# Mutating a minibinder against a PadR family regulator

The target is a PadR family transcriptional regulator from *Clavibacter michiganensis*.

Target sequence: MSGVPTRQHPPERSFWNKAVLSLLVLHAIYAFERAHGYKVVSYLRDELALDVRGGTVYPLLNALETQGLLASIWLPGSGGPGRKEYYVTPDGKMELDRSCKTWFLFSETVSEALIKTAKEGGQ

Starting binder sequence: DPDVKVLEDFEITTENGTLYYFVLKRKNGEPFSIVIVRRGKTITIYEYDESKEELADGIIQYFLSQ

Predicted structure:
Amino acid sequence: MSGVPTRQHPPERSFWNKAVLSLLVLHAIYAFERAHGYKVVSYLRDELALDVRGGTVYPLLNALETQGLLASIWLPGSGGPGRKEYYVTPDGKMELDRSCKTWFLFSETVSEALIKTAKEGGQ
Amino acid sequence: DPDVKVLEDFEITTENGTLYYFVLKRKNGEPFSIVIVRRGKTITIYEYDESKEELADGIIQYFLSQ
């Protein structure tokens, strides 16, 4: 296979920070109960329409596990290699709940400010 | 055949090496994936006939565990 493809770097949508991504990753895995990494990537990209890739998500999953917010198991593959699946720990659930509360308070404040800007000719 | 479209790509770099992931589609075919792992001067290439999450995920996770 001589044709190793050239990487493509489409323009970034801008600045989704790691705190928001961490919250969304914890949420996704909690909602799925258990998930492998690509399922998380697909959810963020396809369901939430975020411009994120495995290059950001996989290291984040590893970091969350190191922090004790996620744990994992290796499952045997059916005729192939196994896979690593993550689940949210009790500490991870506490952090998810705390982060959701913080986000709702923050997002309400930001939304109120931006509504003034969005109304053309408002103030 | 040079008629290959890149559907998805990313890179993971660690102190021990670099992993590249691609999902590609031939004009007339199903999507497939390639994982390229570089460690020093050694390059290992994995290619799959279809985009199988479990196979690529396992290689990525093993790479990260090194």
């Amino acid at each position: 296979m001589s044709g190793v493809p050239t990487r493509q770097h489409p323009p970034e949508r801008s600045f989704w920070n790691k705190a928001v991504l961490s919250l969304l990753v914890l949420h996704a895995i909690y909602a799925f109960e258990r998930a492998h990494g690509y399922k998380v990537v697909s959810y963020l990209r396809d369901e939430l329409a975020l411009d994120v890739r495995g290059g950001t998500v996989y290291p984040l999953l590893n970091a969350l596990e190191t922090q004790g917010l996620l744990a994992s198991i290796w499952l045997p593959g059916s005729g192939g290699p196994g896979r690593k699946e993550y689940y949210v720990t009790p500490d991870g659930k506490m952090e998810l709940d705390r982060s959701c509360k913080t986000w709702f308070l923050f997002s309400e404040t930001v939304s109120e400010a931006l509504i003034k800007t969005a109304k053309e000719g408002g103030q | 055949d040079p008629d290959v479209k890149v559907l998805e790509d990313f890179e993971i770099t660690t102190e021990n090496g670099t992993l590249y992931y691609f999902v590609l589609k031939r004009k007339n075919g199903e999507p497939f994936s390639i994982v390229i792992v570089r460690r020093g001067k050694t390059i290992t290439i994995y290619e799959y006939d279809e985009s199988k999450e479990e196979l690529a995920d396992g290689i990525i996770q093993y790479f990260l565990s090194q």

Every structure and outcome below reflects a computational prediction of the interface, not a laboratory measurement.

## Trial 1: Glu53Val

Glu53, in the binder's helix, rests against the target's Tyr38, and the mutation replaces it with a short, branched hydrophobic residue. Computationally, the binder carrying Glu53Val binds comparably to the starting design, so the mutation is not kept.

Val53 still touches the target's Tyr38. This suggests that the contact can be made by side-chain carbons and does not strictly need an acid.

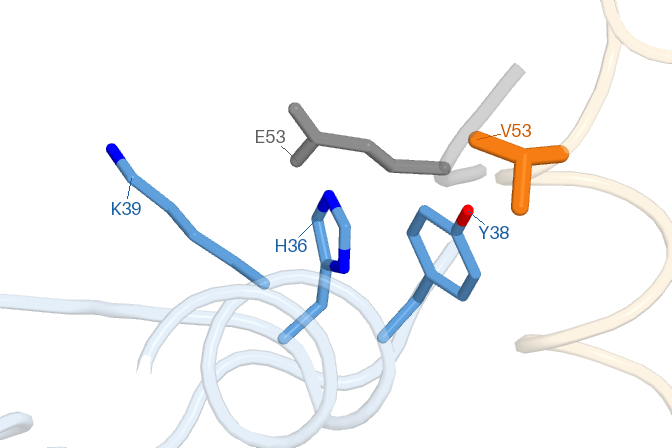
Glu53Val near target His36, Tyr38 and Lys39, with the old side chain in gray, the new one in orange and target residues in blue. In every panel, a dashed line is a polar contact in that particular model; the discussion ignores those that don't recur across predictions.

## Trial 2: Glu8Lys

Glu8, on the binder's first strand, forms a salt bridge with the target's Arg45. Lysine reverses its charge. Grafting Glu8Lys onto the starting design is predicted to loosen its grip on the target, and the mutation is dropped.

The variant cannot be placed reliably on the target, so its contacts are unknown. A likely cause is that an attraction to target Arg45 has become a repulsion.

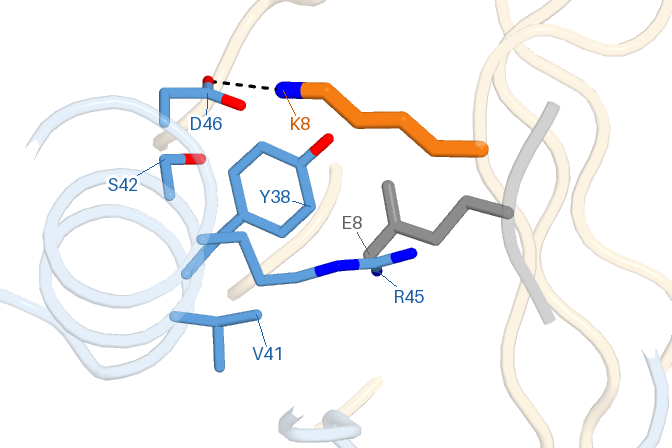
Glu8Lys with target Tyr38, Val41, Ser42, Arg45 and Asp46.

## Trial 3: Glu8Asp

The same binder glutamate, partner of target Arg45, now becomes aspartate, which keeps the charge on a side chain one carbon shorter. The Glu8Asp change seems to do little to predicted binding, and Glu8 stays.

This variant's placement is also uncertain, so we cannot say that the salt bridge survives. Set beside lysine, aspartate tentatively suggests that charge matters more here than exact length.

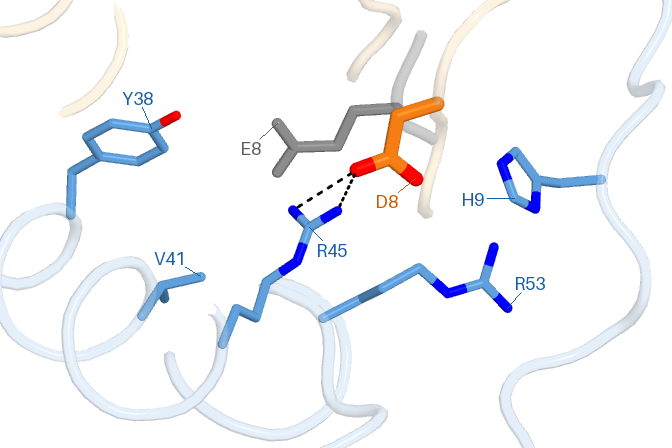
Glu8Asp with target His9, Tyr38, Val41, Arg45 and Arg53.

## Trial 4: Gln61Ser

Gln61, in the binder's helix, lies against target Tyr58, Trp74, Lys84 and Tyr86, and forms a hydrogen bond with the last of these. Gln61Ser is evaluated for its effect on binding, and the prediction is favorable. The variant becomes the best design so far.

Ser61 retains only the contacts with target Trp74 and Lys84, while binder Ile12 newly reaches target Gly55. A smaller residue may let the binder settle more comfortably. Notice that a well-connected side chain is not necessarily the best fit.

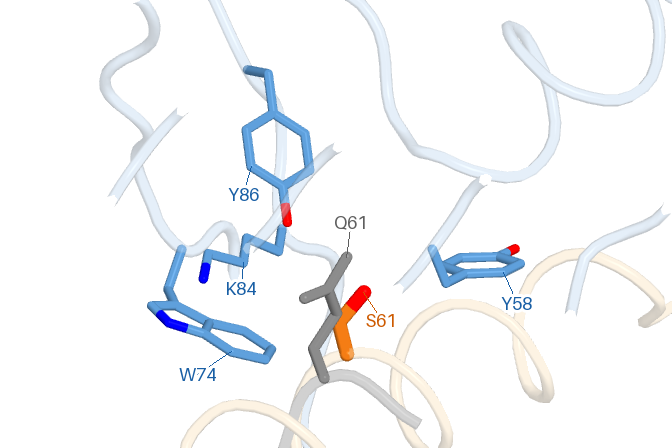
Gln61Ser with target Tyr58, Trp74, Lys84 and Tyr86.

## Trial 5: Glu53Gln + Ile59Lys

Both positions are in the binder's helix. In the best design so far, Glu53 touches and hydrogen-bonds to target Tyr38, and Ile59 leans on target Pro81. With Glu53Gln + Ile59Lys, binding is expected to decrease sharply, and the pair is discarded.

No dependable arrangement of the complex emerges. Since valine is tolerated at position 53, a lysine beside the target's nonpolar proline ring is a reasonable suspect. The pair also makes the helix more positive, however, and neither mutation is tested alone.

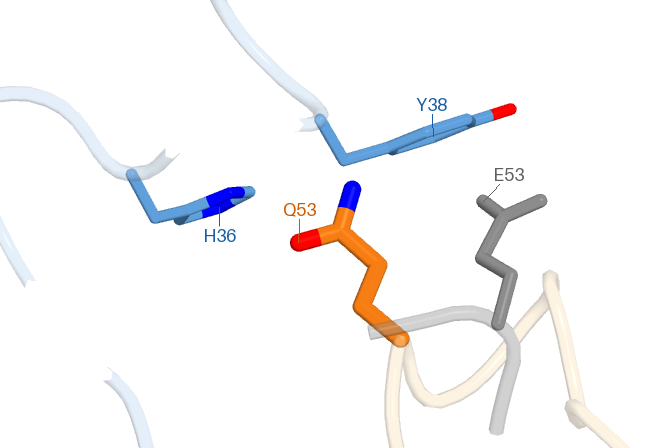
Glu53Gln with target His36 and Tyr38, the variant laid onto the earlier design's pose.

## Trial 6: Ile59Val

Binder Ile59, in contact with target Pro81, is trimmed by one carbon. The model's output for Ile59Val is essentially unaltered binding, so isoleucine remains.

Val59 still meets target Pro81, although the salt bridge from binder Glu54 to target Arg83 disappears, as does the contact of binder Ser61 with target Trp74. A smaller hydrophobic residue apparently serves about as well.

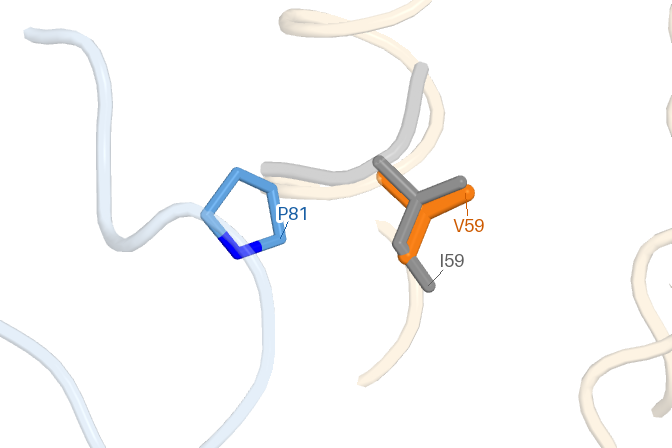
Ile59Val beside target Pro81.

## Trial 7: Lys52Pro + Leu55Gln

Early in the binder's helix, Lys52 has no persistent contact with the target, and Leu55 only grazes target Ser78, Gly79 and Gly80. Computationally, the binder carrying Lys52Pro + Leu55Gln binds favorably compared with the best design so far. Both mutations are carried forward.

Neither new residue holds on to the target. Elsewhere, binder Glu53 gains a salt bridge with target Arg45 and binder Ser65 a hydrogen bond to target Lys84, while binder Ser61 loses touch with target Trp74. Proline can stabilize the start of a helix and glutamine suits an exposed site, so either might help position the helix.

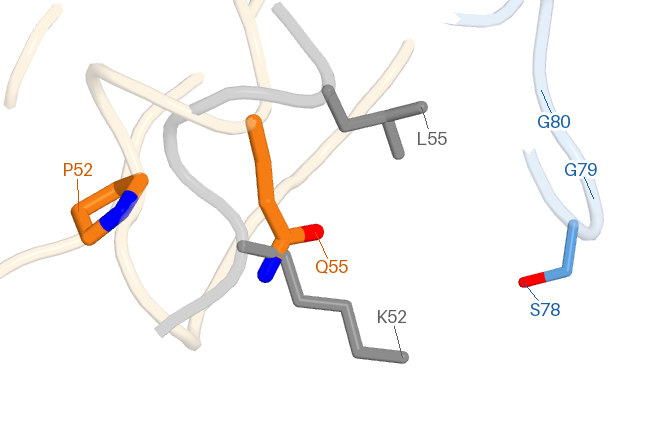
Lys52Pro + Leu55Gln with target Ser78, Gly79 and Gly80.

## Trial 8: Phe10Met

Phe10, on the binder's first strand, lies over target Gly54, Gly55 and Tyr58. Methionine is also hydrophobic, but is flexible and has no ring. Grafting Phe10Met onto the best design so far greatly loosens its predicted grip, and Phe10 stays.

Met10 reaches only target Gly55. Glycines leave the backbone of a helix exposed, and a broad, flat ring probably covers that patch and the neighboring tyrosine in a way that a thin chain cannot.

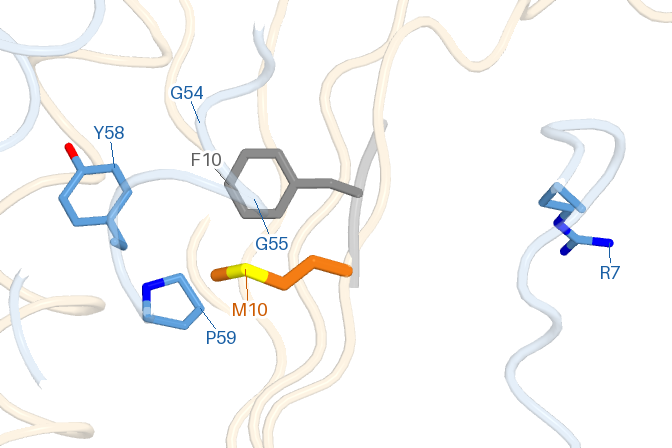
Phe10Met with target Arg7, Gly54, Gly55, Tyr58 and Pro59.

## Trial 9: Asp9Leu + Phe22Leu

Asp9, on the binder's first strand, hydrogen-bonds to the backbone of target Gln8 and His9. It also touches and hydrogen-bonds to that histidine's side chain, and its own backbone bonds to target Arg53. Binder Phe22, on the second strand, sits against target Pro5. The Asp9Leu + Phe22Leu change seems to hurt predicted binding and is not kept.

Neither leucine maintains a target contact. Leucine cannot supply aspartate's side-chain hydrogen bonds or phenylalanine's aromatic face, so either loss could be responsible.

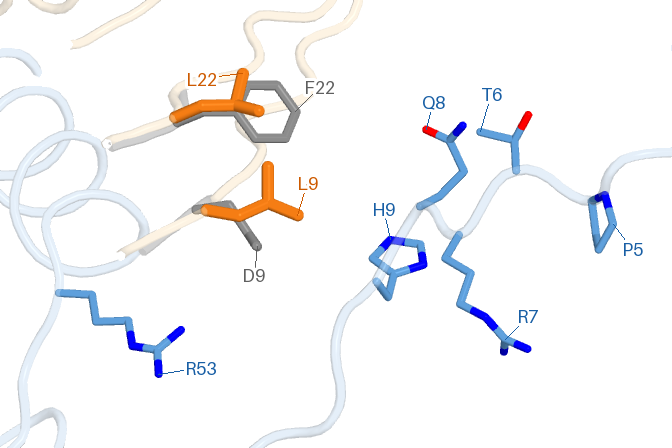
Asp9Leu + Phe22Leu with target Pro5, Thr6, Arg7, Gln8, His9 and Arg53.

## Trial 10: Lys41Glu

Lys41 sits in a binder loop and makes no lasting contact with the target. When the charge reversal Lys41Glu is evaluated for its effect on binding, the computed call is favorable. It joins the best design so far.

Glu41 does not engage the target either, so contacts do not explain the gain. One possibility is that a more negative binder better complements this arginine-rich site.

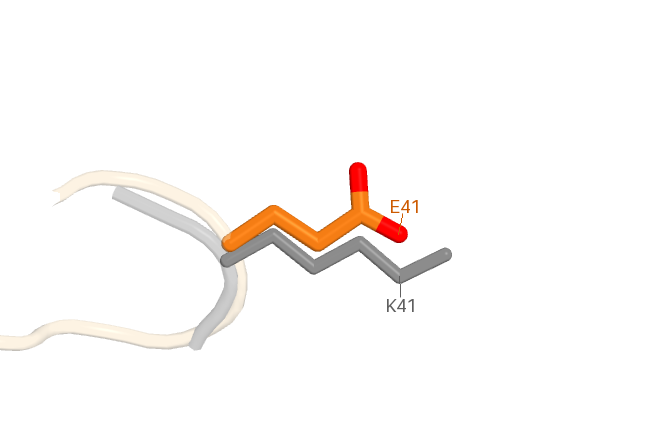
Lys41Glu, with no target residue close enough to be drawn.

## Trial 11: Leu7Tyr + Gln55His

Leu7, on the binder's first strand, just brushes target His9, while Gln55 in the binder's helix has no regular target partner. Once Leu7Tyr + Gln55His is introduced, binding is expected to fall far below that of the best design so far. Neither mutation is kept.

The predicted complex is too uncertain to read contacts from. A bulky tyrosine might crowd the target near His9, or histidine might disturb the helix's fit, but the trial cannot separate these ideas.

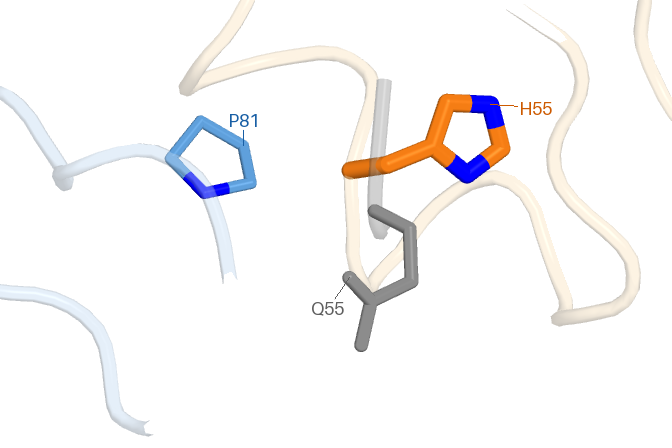
Gln55His with target Pro81, the variant laid onto the earlier design's pose.

## Trial 12: Glu54Arg

Glu54, in the binder's helix, now rests against target Tyr38. Arginine is longer and oppositely charged. The model's output for Glu54Arg is severely impaired binding, and the mutation is dropped.

Arg54 finds no stable partner. Binder Tyr62 loses its contact with target Trp74, and binder Ser65 its hydrogen bond to target Lys84. On the first strand, binder Glu8 gains a hydrogen bond to target Tyr38, and binder Asp9 a salt bridge with target Arg53. The binder may be shifting at the expense of its helix contacts.

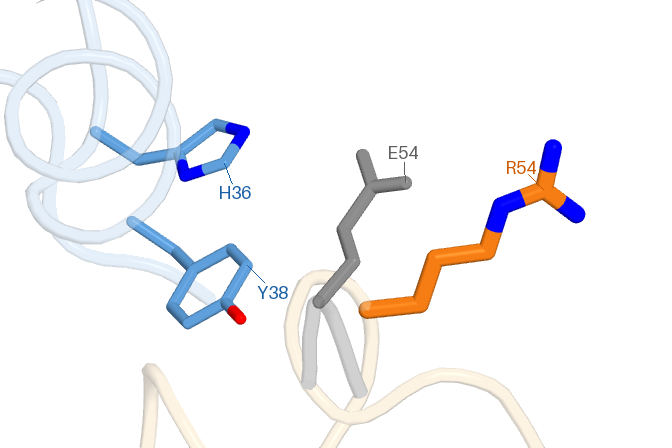
Glu54Arg with target His36 and Tyr38.

## Trial 13: Glu54Asp

Here binder Glu54, the neighbor of target Tyr38, keeps its charge and loses one carbon. Computationally, the binder carrying Glu54Asp binds far less favorably than the best design so far, so Glu54 stays.

Asp54 gives up target Tyr38 for a salt bridge with target Arg83, and binder Asp9 again pairs with target Arg53. New salt bridges clearly do not guarantee a better prediction. Because arginine and aspartate both fare badly, charge alone cannot explain this position, and glutamate's length and shape probably matter.

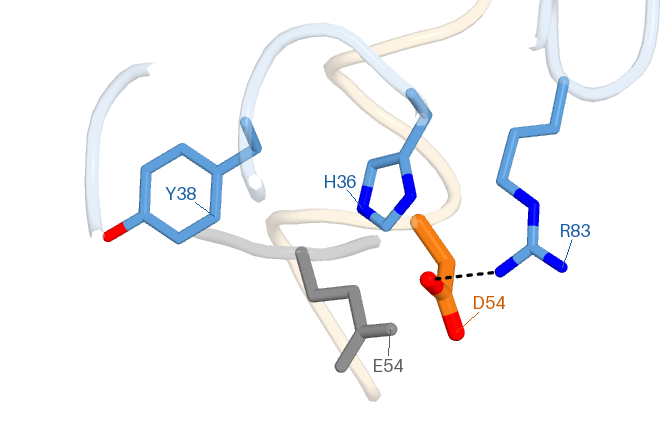
Glu54Asp with target His36, Tyr38 and Arg83.

## Trial 14: Ile36Leu + Tyr48Lys

Ile36, on the binder's third strand, touches target Val4, while Tyr48, on its fourth, has no consistent target contact. Grafting Ile36Leu + Tyr48Lys onto the best design so far loosens its modelled grip, and the pair is set aside.

Leu36 still meets target Val4, Lys48 remains unengaged, and binder Glu54 gains a salt bridge with target Arg83. These contacts do not account for the decline. Either mutation might weaken the binder's sheet, since isoleucine and tyrosine both favor strands.

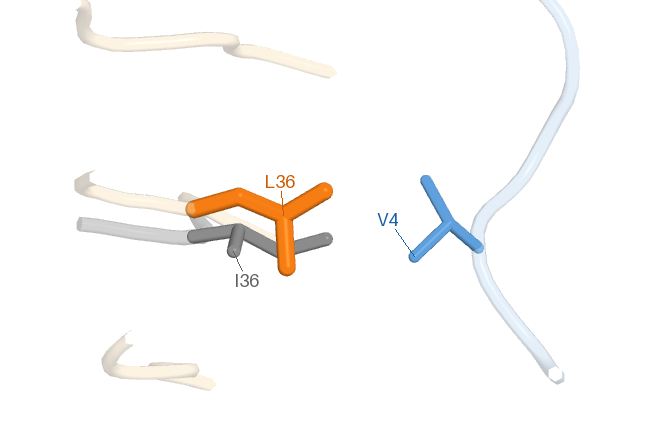
Ile36Leu beside target Val4.

## Trial 15: Asp1Ser + Ser33Ala

Asp1 is at the binder's amino terminus and Ser33 is on its third strand, both without sustained target contact. The Asp1Ser + Ser33Ala change seems to help predicted binding, and both mutations are carried forward.

The new residues also stay out of the interface, leaving the gain unexplained by contacts. An effect on the binder's own fold is possible.

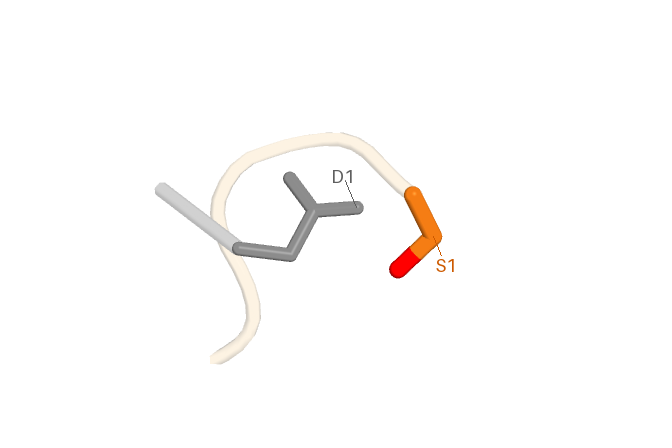
Asp1Ser, with the old binder laid onto the new pose and no target residue near enough to be drawn.

## Trial 16: Pro31Lys + Arg39Lys

Pro31 and Arg39 both lie on the binder's third strand, and neither keeps contact with the target. Pro31Lys + Arg39Lys is evaluated for its effect on binding, and the prediction is favorable. Both mutations are kept.

Neither lysine settles against the target, but binder Glu54 gains a hydrogen bond to target His36. Replacing proline restores a backbone NH and may let the strand relax, though the credit cannot be assigned to one mutation.

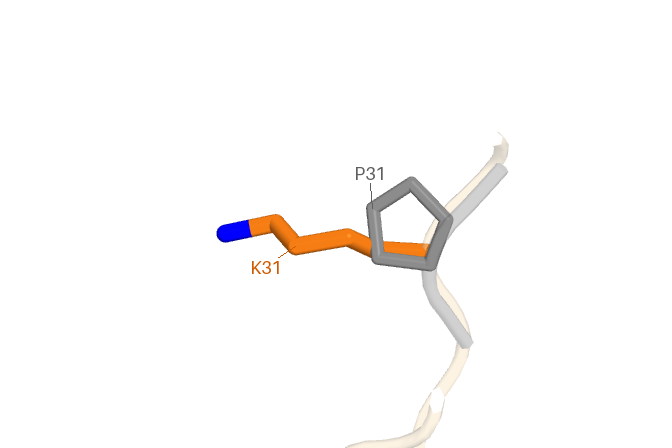
Pro31Lys, with no target residue close enough to be drawn.

## The final design and what this target wants

The best design overall carries Asp1Ser + Pro31Lys + Ser33Ala + Arg39Lys + Lys41Glu + Lys52Pro + Leu55Gln + Gln61Ser. It is predicted to bind far better than the starting design, and its interface is modelled with confidence.

Final binder sequence: SPDVKVLEDFEITTENGTLYYFVLKRKNGEKFAIVIVRKGETITIYEYDESPEEQADGIISYFLSQ

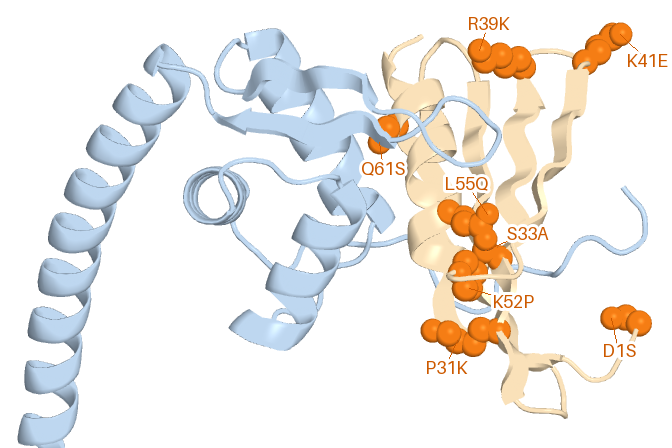
The whole final complex, with the target in pale blue, the binder in pale orange and side chains that differ from the start as orange spheres.

The predictions favor an interface carried by the binder's first strand and its helix. On the strand, they favor an aromatic ring at position 10 over target Gly54, Gly55 and Tyr58, surrounded by acids. Binder Glu8 pairs with target Arg45, and binder Asp9 and Glu11 with target Arg7, while Asp9 also hydrogen-bonds to the target's backbone. Hydrophobic residues across the binder's sheet (Phe22, Leu24, Ile34, Ile36 and Ile43) receive the target's amino-terminal Met1, Val4 and Pro5.

On the helix, the predictions favor glutamate at 54 near target His36 and a small serine at 61 against target Lys84, and they accept isoleucine or valine at 59. Binder Asp57 hydrogen-bonds to target Tyr58 and the backbone of target Gly37 and Tyr38. Binder Ile60 and Leu64 give target Tyr58 nonpolar neighbors, binder Tyr62 meets target Trp74 and Pro81, and binder Ser65 bonds to target Lys84. The roles of these last positions come from the modelled structure alone, since no trial changes them.

The predictions disfavor lysine at binder position 8, methionine at 10, and either arginine or aspartate at 54. They also disfavor Glu53Gln + Ile59Lys, Asp9Leu + Phe22Leu, Leu7Tyr + Gln55His and Ile36Leu + Tyr48Lys, each judged only as a pair. Most retained mutations lie outside direct contact, so the predictions favor preserving the aromatic and acidic center of the interface while varying the scaffold around it.